Fitting a nanobody to a helical surface of mixed chemistry

How does a binder cover exposed leucine, methionine and valine when arginines and a lysine crowd around them? Nonpolar side chains favor burial, while charged ones need water or a polar partner. This site, on an actinomycete protein containing an HTH LuxR-type domain, presents both across helices and adjoining loops.

The target: MPCGTSSSPVISQFARRAHSVIAHPGVKDLTEREGEVTAWVAAGLSNDEIAARLAISAETGRTHVSRAMLKLAARDRAQLVVFAMQSGLAPPM

The starting nanobody: QVQLVESGGGLVQAGGSLRLSCAASGFTDSILGFRWYRQAPGKEREWVAAIELGTGDTYYADSVKGRFTISRDNAKNTVYLQMNSLKPEDTAVYYCNVLDIELIDSDEGYWGQGTQVTVSA

Backbone model:
Amino acid sequence: MPCGTSSSPVISQFARRAHSVIAHPGVKDLTEREGEVTAWVAAGLSNDEIAARLAISAETGRTHVSRAMLKLAARDRAQLVVFAMQSGLAPPM
Amino acid sequence: QVQLVESGGGLVQAGGSLRLSCAASGFTDSILGFRWYRQAPGKEREWVAAIELGTGDTYYADSVKGRFTISRDNAKNTVYLQMNSLKPEDTAVYYCNVLDIELIDSDEGYWGQGTQVTVSA
Repeated sequence: MPCGTSSSPVISQFARRAHSVIAHPGVKDLTEREGEVTAWVAAGLSNDEIAARLAISAETGRTHVSRAMLKLAARDRAQLVVFAMQSGLAPPM
Repeated sequence: QVQLVESGGGLVQAGGSLRLSCAASGFTDSILGFRWYRQAPGKEREWVAAIELGTGDTYYADSVKGRFTISRDNAKNTVYLQMNSLKPEDTAVYYCNVLDIELIDSDEGYWGQGTQVTVSA
């Protein structure tokens, strides 16, 4: 049995992707903006902080968060954080 | 304050159909969409379907795709879940839920009392 394939970048990515694939199927339905907003929510930013980071109104930010909640089937903001972390979403650089 | 009333549940044989209704009352200008959840005895509540009001886009859990259809009646502020090809594993209390843009302020949202669906073999 080959057990000497350690340090392969493909193997490491596959393991991380396998962990991320446990995520909700709605992740594929997120827009780029909704994904960004979801990542910031998981990082603990408030709606006002997210809006400032993205140079959008607070109302627009809340709408993006709400759409992400709809697509990820999150009952509330706390559940959205859990689903975002399970999905491997990260805040943009 | 949104109030939700589910109806249309009942007893049906496997392979049959039911149509659930969710009538919303109260002010709903901030409602982004409607969702259906279900909970069987001894199980966790499970998401079933959702509809976004502005776009009409619909989303379904894999376990119900092709069998259930969520829709709305704009004139009556009512959302429906058409359930076809029902199976015993669909037996549950079905709950309607609204997704309010204000929900992101840590509210769980609004839930109805639920309507029982029982599918006999």

Every structure and every verdict on binding here comes from computation, not experiment. Numbering runs sequentially along each chain rather than by an antibody scheme. Each round makes several replacements in the baseline, the best binder so far, so their individual effects are hard to separate.

At the outset, the binder's CDR3 lies against the target's Arg62, Val65, Ser66, Met69 and Leu70. CDR1 and CDR2 also reach the target's Arg67 and Leu70, while CDR1 and the framework meet its loop from Ala73 to Arg75.

Were the binder to take on L32T+A50L+I51F, the predicted result would be a loss of binding. Its Leu32 rests on the target's Ser66 and Arg67, and its Ala50 on Leu70, which Ile51 only grazes. The variant has no reliable pose, so crowding near Leu70 is only a guess.

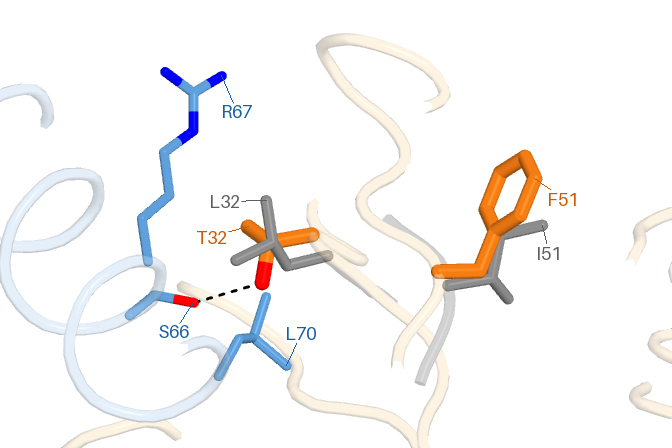
L32T and I51F near the target's Ser66, Arg67 and Leu70, with old side chains gray, new ones orange and target residues blue. Each close-up shows one of several predicted models, with close polar atoms joined by dashes; some don't hold up in repeat predictions, and the text doesn't count them.

One would expect Y59Q+I101S+L103A to bind more weakly than the baseline. The binder's Tyr59 lies against the target's Lys71 and its Ile101 against Arg62, while Leu103 makes no lasting contact. All three side chains shrink, but the variant's placement is too uncertain to show which matters.

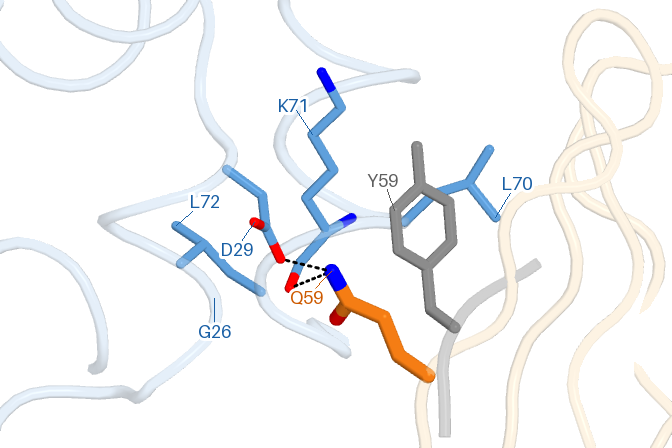
Y59Q near the target's Asp29, Leu70 and Lys71.

I51M+L99E+L103Y leaves a much weaker binder in the prediction. Of the three, only Leu99 has substantial contacts, with the target's Ser66, Met69 and Leu70. No dependable pose emerges, but burying a carboxylate on that largely nonpolar patch is plausibly costly.

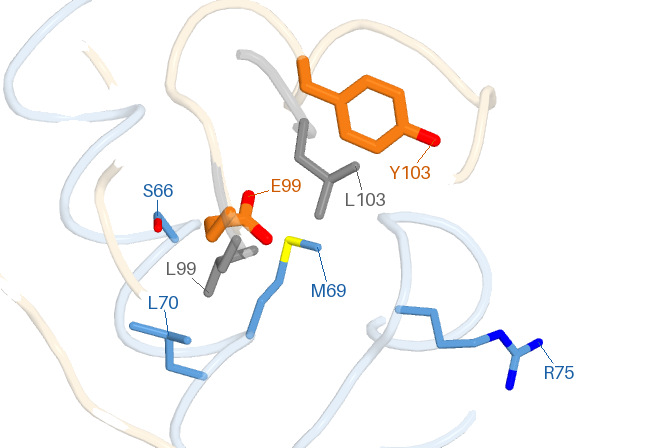
L99E and L103Y with the target's Ser66, Met69, Leu70 and Arg75.

Were the binder to adopt G33A+L99I+G109T, the result would be a large predicted improvement in binding. Ala33 reaches the target's Leu70, where glycine had no stable contact. Ile99 keeps leucine's three partners, and Thr109 newly brushes the target's Arg75 and Asp76. The binder's Asp105 now meets the target's Asn47, though its Arg35 and Ala50 leave Leu70 and its Tyr37 loses a hydrogen bond to the Ala73 backbone. A snugger fit around Leu70 may contribute. All three replacements enter the baseline.

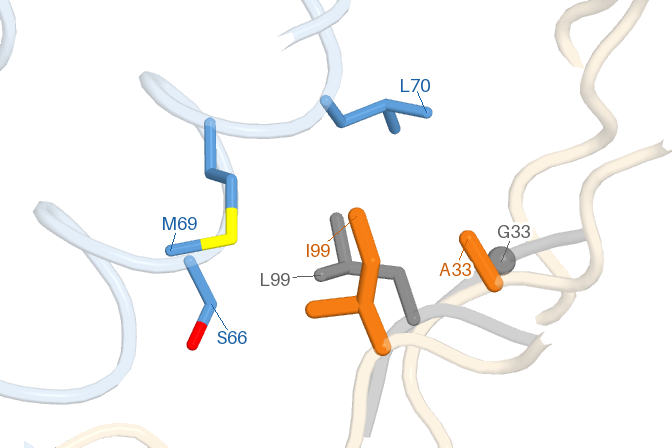
L99I and G33A beside the target's Ser66, Met69 and Leu70.

One would expect R35K+I104T+D105N to bind less tightly than this new baseline. The binder's Arg35 hydrogen-bonds to the backbone of the target's Ala74 and Arg75, which lysine hardly reaches. Thr104 gives up isoleucine's contact with the target's Arg62, though it and Asn105 add hydrogen bonds to Asn47 and Arg77. These apparently fail to compensate, and the binder's Asp107 also comes close to the like-charged Asp76 of the target.

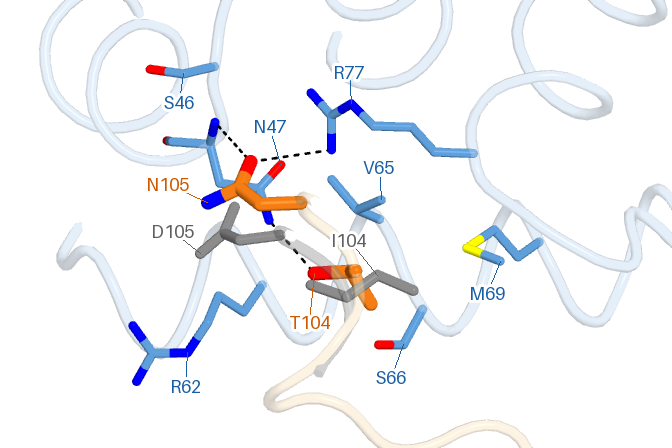
I104T and D105N among the target's Asn47, Arg62, Val65, Met69 and Arg77.

R35V+I99T+I101Y makes for a far weaker binder, as modelled. Valine cannot supply Arg35's hydrogen bonds, threonine brings a hydroxyl to the position facing the target's Met69 and Leu70, and tyrosine adds bulk where Ile101 meets Arg62. With no trustworthy pose, these remain possible causes.

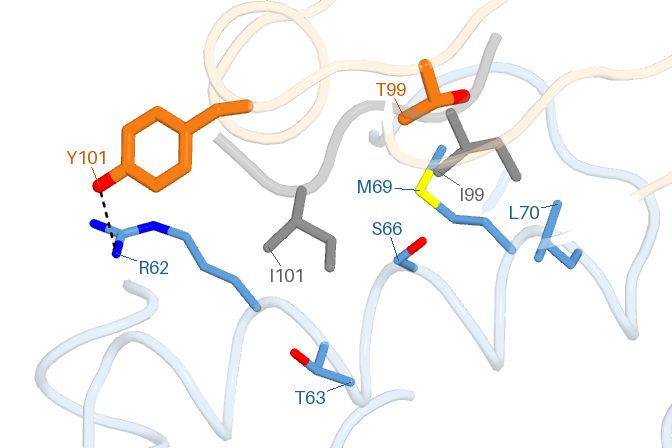
I101Y and I99T with the target's Arg62, Ser66, Met69 and Leu70.

With I101L+E102P+I104R, the computed result is a large loss of binding. Leu101 shifts from the target's Arg62 to Thr63, and Pro102 settles against Arg62. Ile104 covers the target's Arg62, Val65, Ser66 and Met69, whereas arginine only skims Asn47 and Arg77. The binder's Leu103 moves onto Ser66 and Met69, apparently a poor substitute.

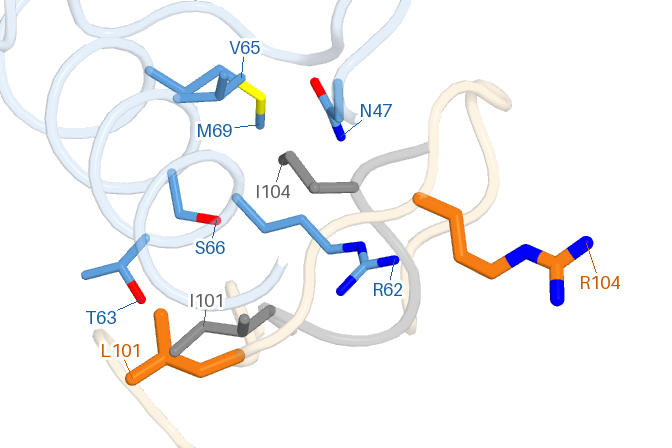
I104R and I101L near the target's Asn47, Arg62, Thr63, Val65 and Met69.

One would expect A33W+T55E+Y59L to bind far more weakly. The binder's Ala33 and Tyr59 both touch the target's Leu70 in the baseline, and Thr55 grazes Arg67. The new pose is unresolved, but tryptophan may simply be too big for alanine's place.

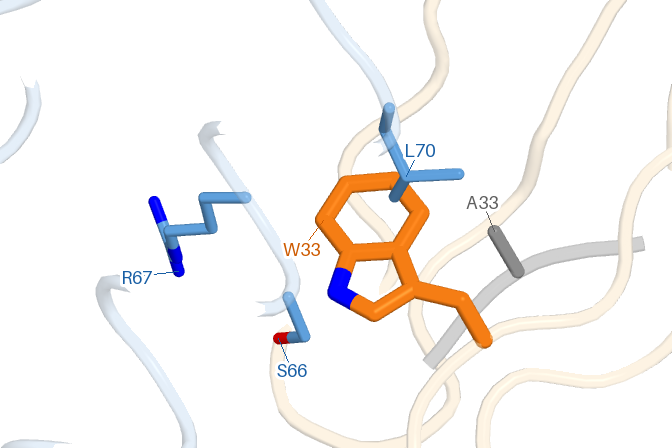
A33W beside the target's Ser66, Arg67 and Leu70.

L32I+Y59R+D105Q leaves the binder weaker by prediction. Ile32 keeps leucine's contacts. Arg59 trades the target's Leu70 for Lys71 and a salt bridge with Asp29, while Gln105 loses aspartate's hydrogen bond to Asn47. The binder's Ile99 also slips off the target's Met69, and Ile101 off Arg62. One new salt bridge does not seem to repay these losses.

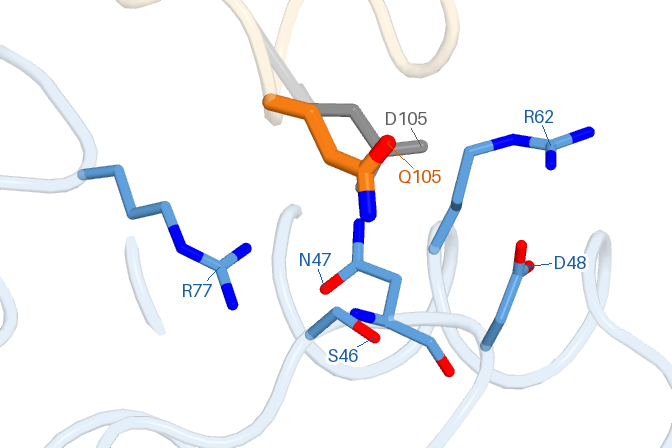
D105Q near the target's Asn47, Arg62 and Arg77.

Were the binder to carry I99Y+I101E+D105P, predicted binding would fall sharply. The model cannot place this variant with confidence. Tyrosine may overfill Ile99's spot on the target's Met69 and Leu70, glutamate changes the chemistry facing Arg62, and proline cannot reproduce Asp105's hydrogen bond to Asn47.

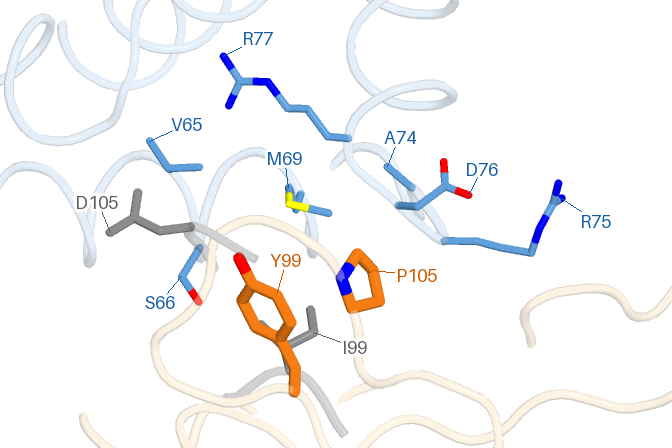
I99Y and D105P with the target's Val65, Ser66, Met69 and Arg77.

One would expect E52G+I99T+I101T to hold the target much less tightly. Glycine removes the binder's salt bridge from Glu52 to the target's Arg67, and the threonines reduce the nonpolar surface facing Met69, Leu70 and Arg62. No firm pose is available to apportion the cost.

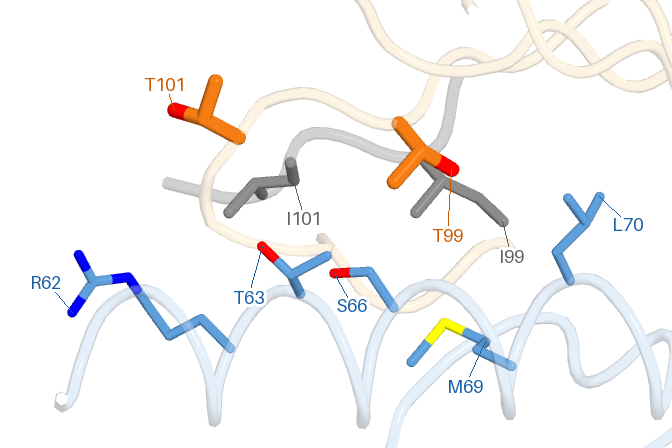
I101T and I99T laid onto the baseline's pose, near the target's Arg62, Met69 and Leu70.

L32Y+E52W+D105Y gives a much weaker binder in the model. Three aromatic rings arrive, displacing the acids paired with the target's Arg67 and Asn47 and the leucine on Ser66. Crowding and lost polar partners are both plausible, though the variant's position is uncertain.

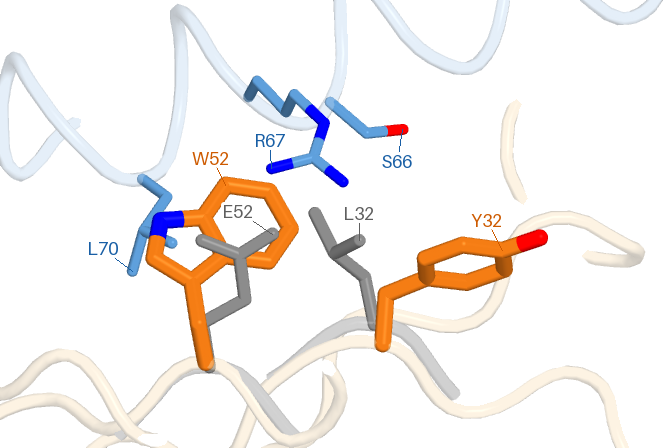
E52W and L32Y laid onto the baseline's pose, by the target's Ser66, Arg67 and Leu70.

Were the binder to take on A33V+R35K+D105E, the result would be a steep drop in predicted binding, again without a credible pose. These conservative replacements alter the groups meeting the target's Leu70, its Ala74 and Arg75 backbone, and its Asn47. Charge is preserved, suggesting that size and geometry matter.

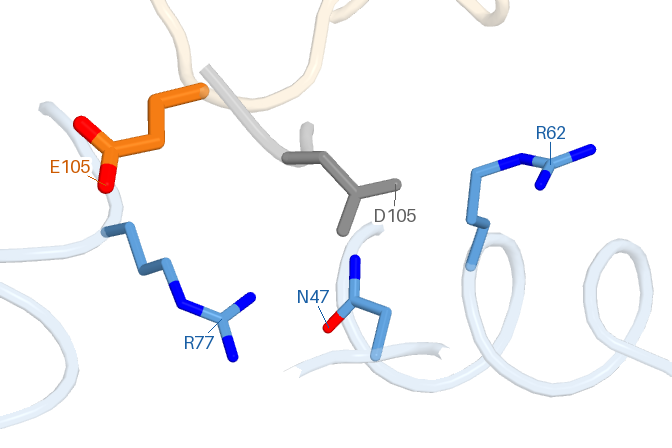
D105E laid onto the baseline's pose, near the target's Asn47, Arg62 and Arg77.

One would expect E52T+I101A+I104S to bind far less well. Threonine cannot form the salt bridge to the target's Arg67, and alanine and serine offer less surface to the stretch from Arg62 to Met69. That reading rests on the old contacts, since the new ones are undetermined.

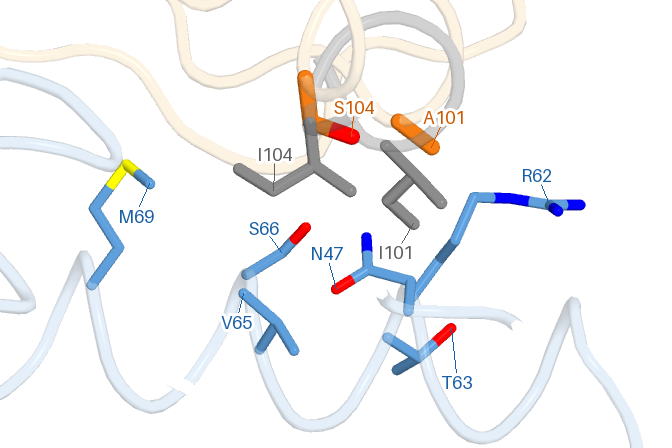
I104S and I101A laid onto the baseline's pose, by the target's Arg62, Val65, Ser66 and Met69.

F34M+I101S+D107G leaves a stronger binder, as computed. Position 34 has no regular target contact before or after, and Ser101 only grazes the target's Arg62. Gly107 just reaches the target's Asp76, so removing an acid there may ease repulsion. The binder's Arg35 regains Leu70, Glu52 shifts its packing from Leu70 to Arg67, and Leu32 leaves Arg67. These contacts do not clearly explain the gain. The variant becomes the baseline, with its Asp105 forming a salt bridge to the target's Arg77.

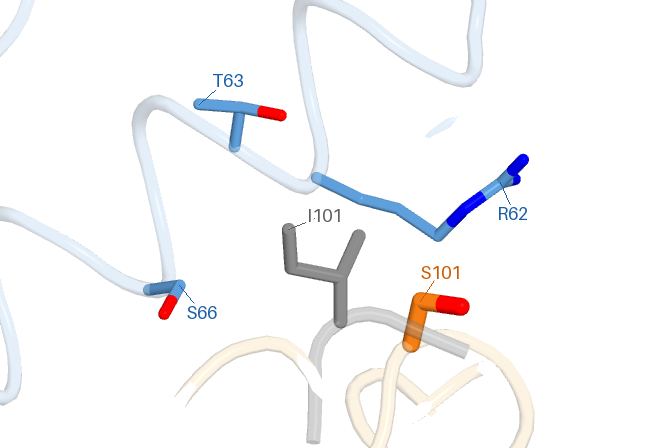
I101S beside the target's Arg62, Thr63 and Ser66.

With E52Q+S101E+I104Y, the result is a large predicted loss against the updated baseline. Glutamine removes the charge paired with the target's Arg67, glutamate replaces a serine that scarcely meets Arg62, and tyrosine may be too bulky for Ile104's seat on Val65 and Met69. The pose is too doubtful to confirm this.

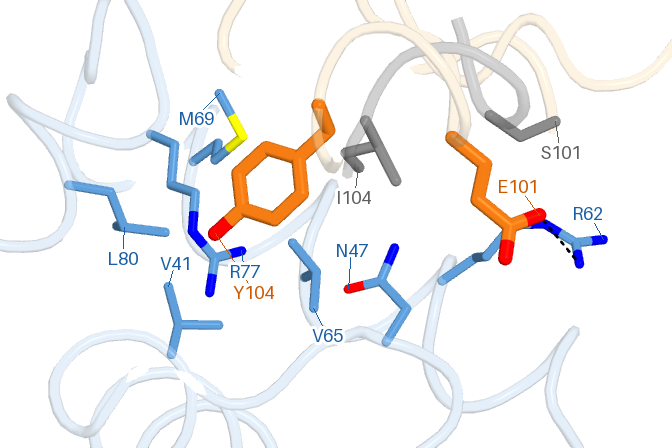
I104Y and S101E near the target's Asn47, Arg62, Val65 and Met69.

One would expect R35W+E52D+S101Y to bind much more weakly. Trp35 lies against the target's Leu70, Ala74 and Arg75 but loses arginine's hydrogen bonds to the backbone, a likely cost. Asp52 keeps the bridge to the target's Arg67, Tyr101 leans on Arg62, and the binder's Asp105 switches its salt bridge from Arg77 to Arg62.

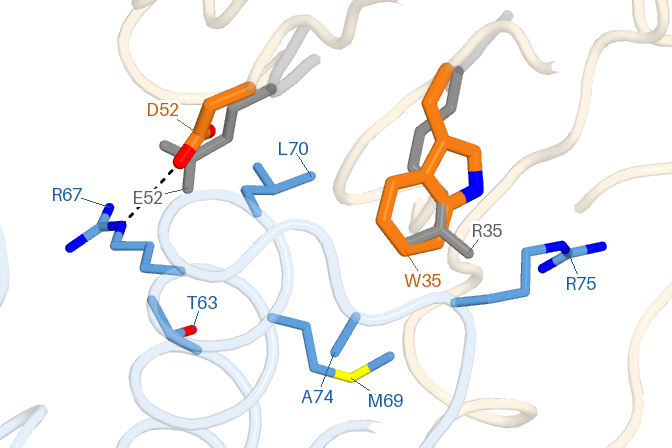
R35W and E52D with the target's Arg67, Leu70, Ala74 and Arg75.

S101I+I104V+E108K leaves a roughly equal binder in the prediction. Ile101 restores packing on the target's Arg62. Val104 keeps Arg62 and Val65, loses Ser66 and Met69, and hydrogen-bonds through its backbone to Asn47 and Arg77. Position 108 stays clear of the target. Gains and losses may cancel, and the baseline stands.

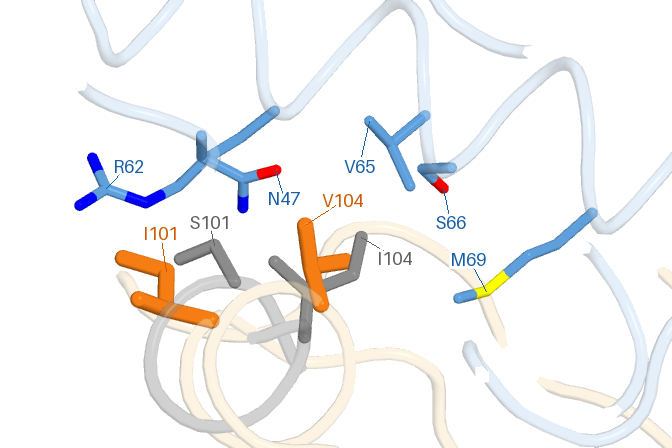
I104V and S101I among the target's Asn47, Arg62, Val65, Ser66 and Met69.

Were the binder to take on E52D+I99L+D105G, the predicted result would be weaker binding. Asp52 retains the bridge to the target's Arg67, but Leu99 loses Ser66. Gly105 exchanges aspartate's hydrogen bonds to Asn47 and salt bridge to Arg77 for a backbone hydrogen bond to Arg77, which may be the larger sacrifice.

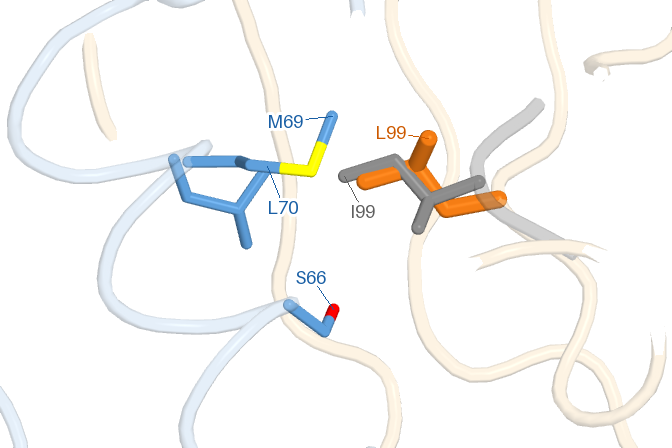
I99L beside the target's Ser66, Met69 and Leu70.

The best design overall therefore carries G33A+F34M+L99I+I101S+D107G+G109T. It is predicted to bind far better than the start, with moderate confidence in its modelled interface.

Its sequence: QVQLVESGGGLVQAGGSLRLSCAASGFTDSILAMRWYRQAPGKEREWVAAIELGTGDTYYADSVKGRFTISRDNAKNTVYLQMNSLKPEDTAVYYCNVIDSELIDSGETYWGQGTQVTVSA

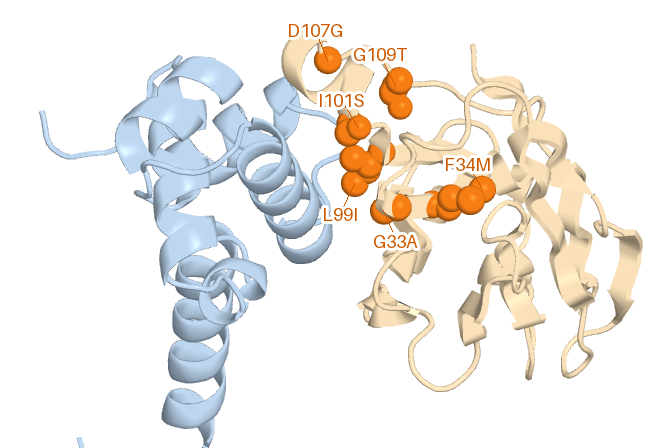
The final complex, with the target pale blue, the binder pale orange and side chains that differ from the start as orange spheres.

For this target, the predictions favor compact nonpolar side chains at the center. The binder's Ile99 and Ile104 cover the helix from Arg62 to Leu70, with valine tolerated at 104 in one combination. Ala33 and Tyr59 flank the target's Leu70, and Leu32 rests on Ser66. The framework's Trp47 meets the target's Ala73, while Tyr37 and Trp111 meet Arg75.

Around that center, the predictions favor specific polar partners: the binder's Arg35 for the backbone of the target's Ala74 and Arg75, Glu52 for Arg67, and Asp105 for Asn47 and Arg77. Position 101 accepts serine or isoleucine, depending on its company.

Although no replacement is tested alone, the predictions argue against polar, charged or aromatic side chains at 99 and 104, anything larger than alanine at 33, and perhaps an acid near the target's Asp76. They also discourage even conservative substitutes for Arg35, Glu52 and Asp105.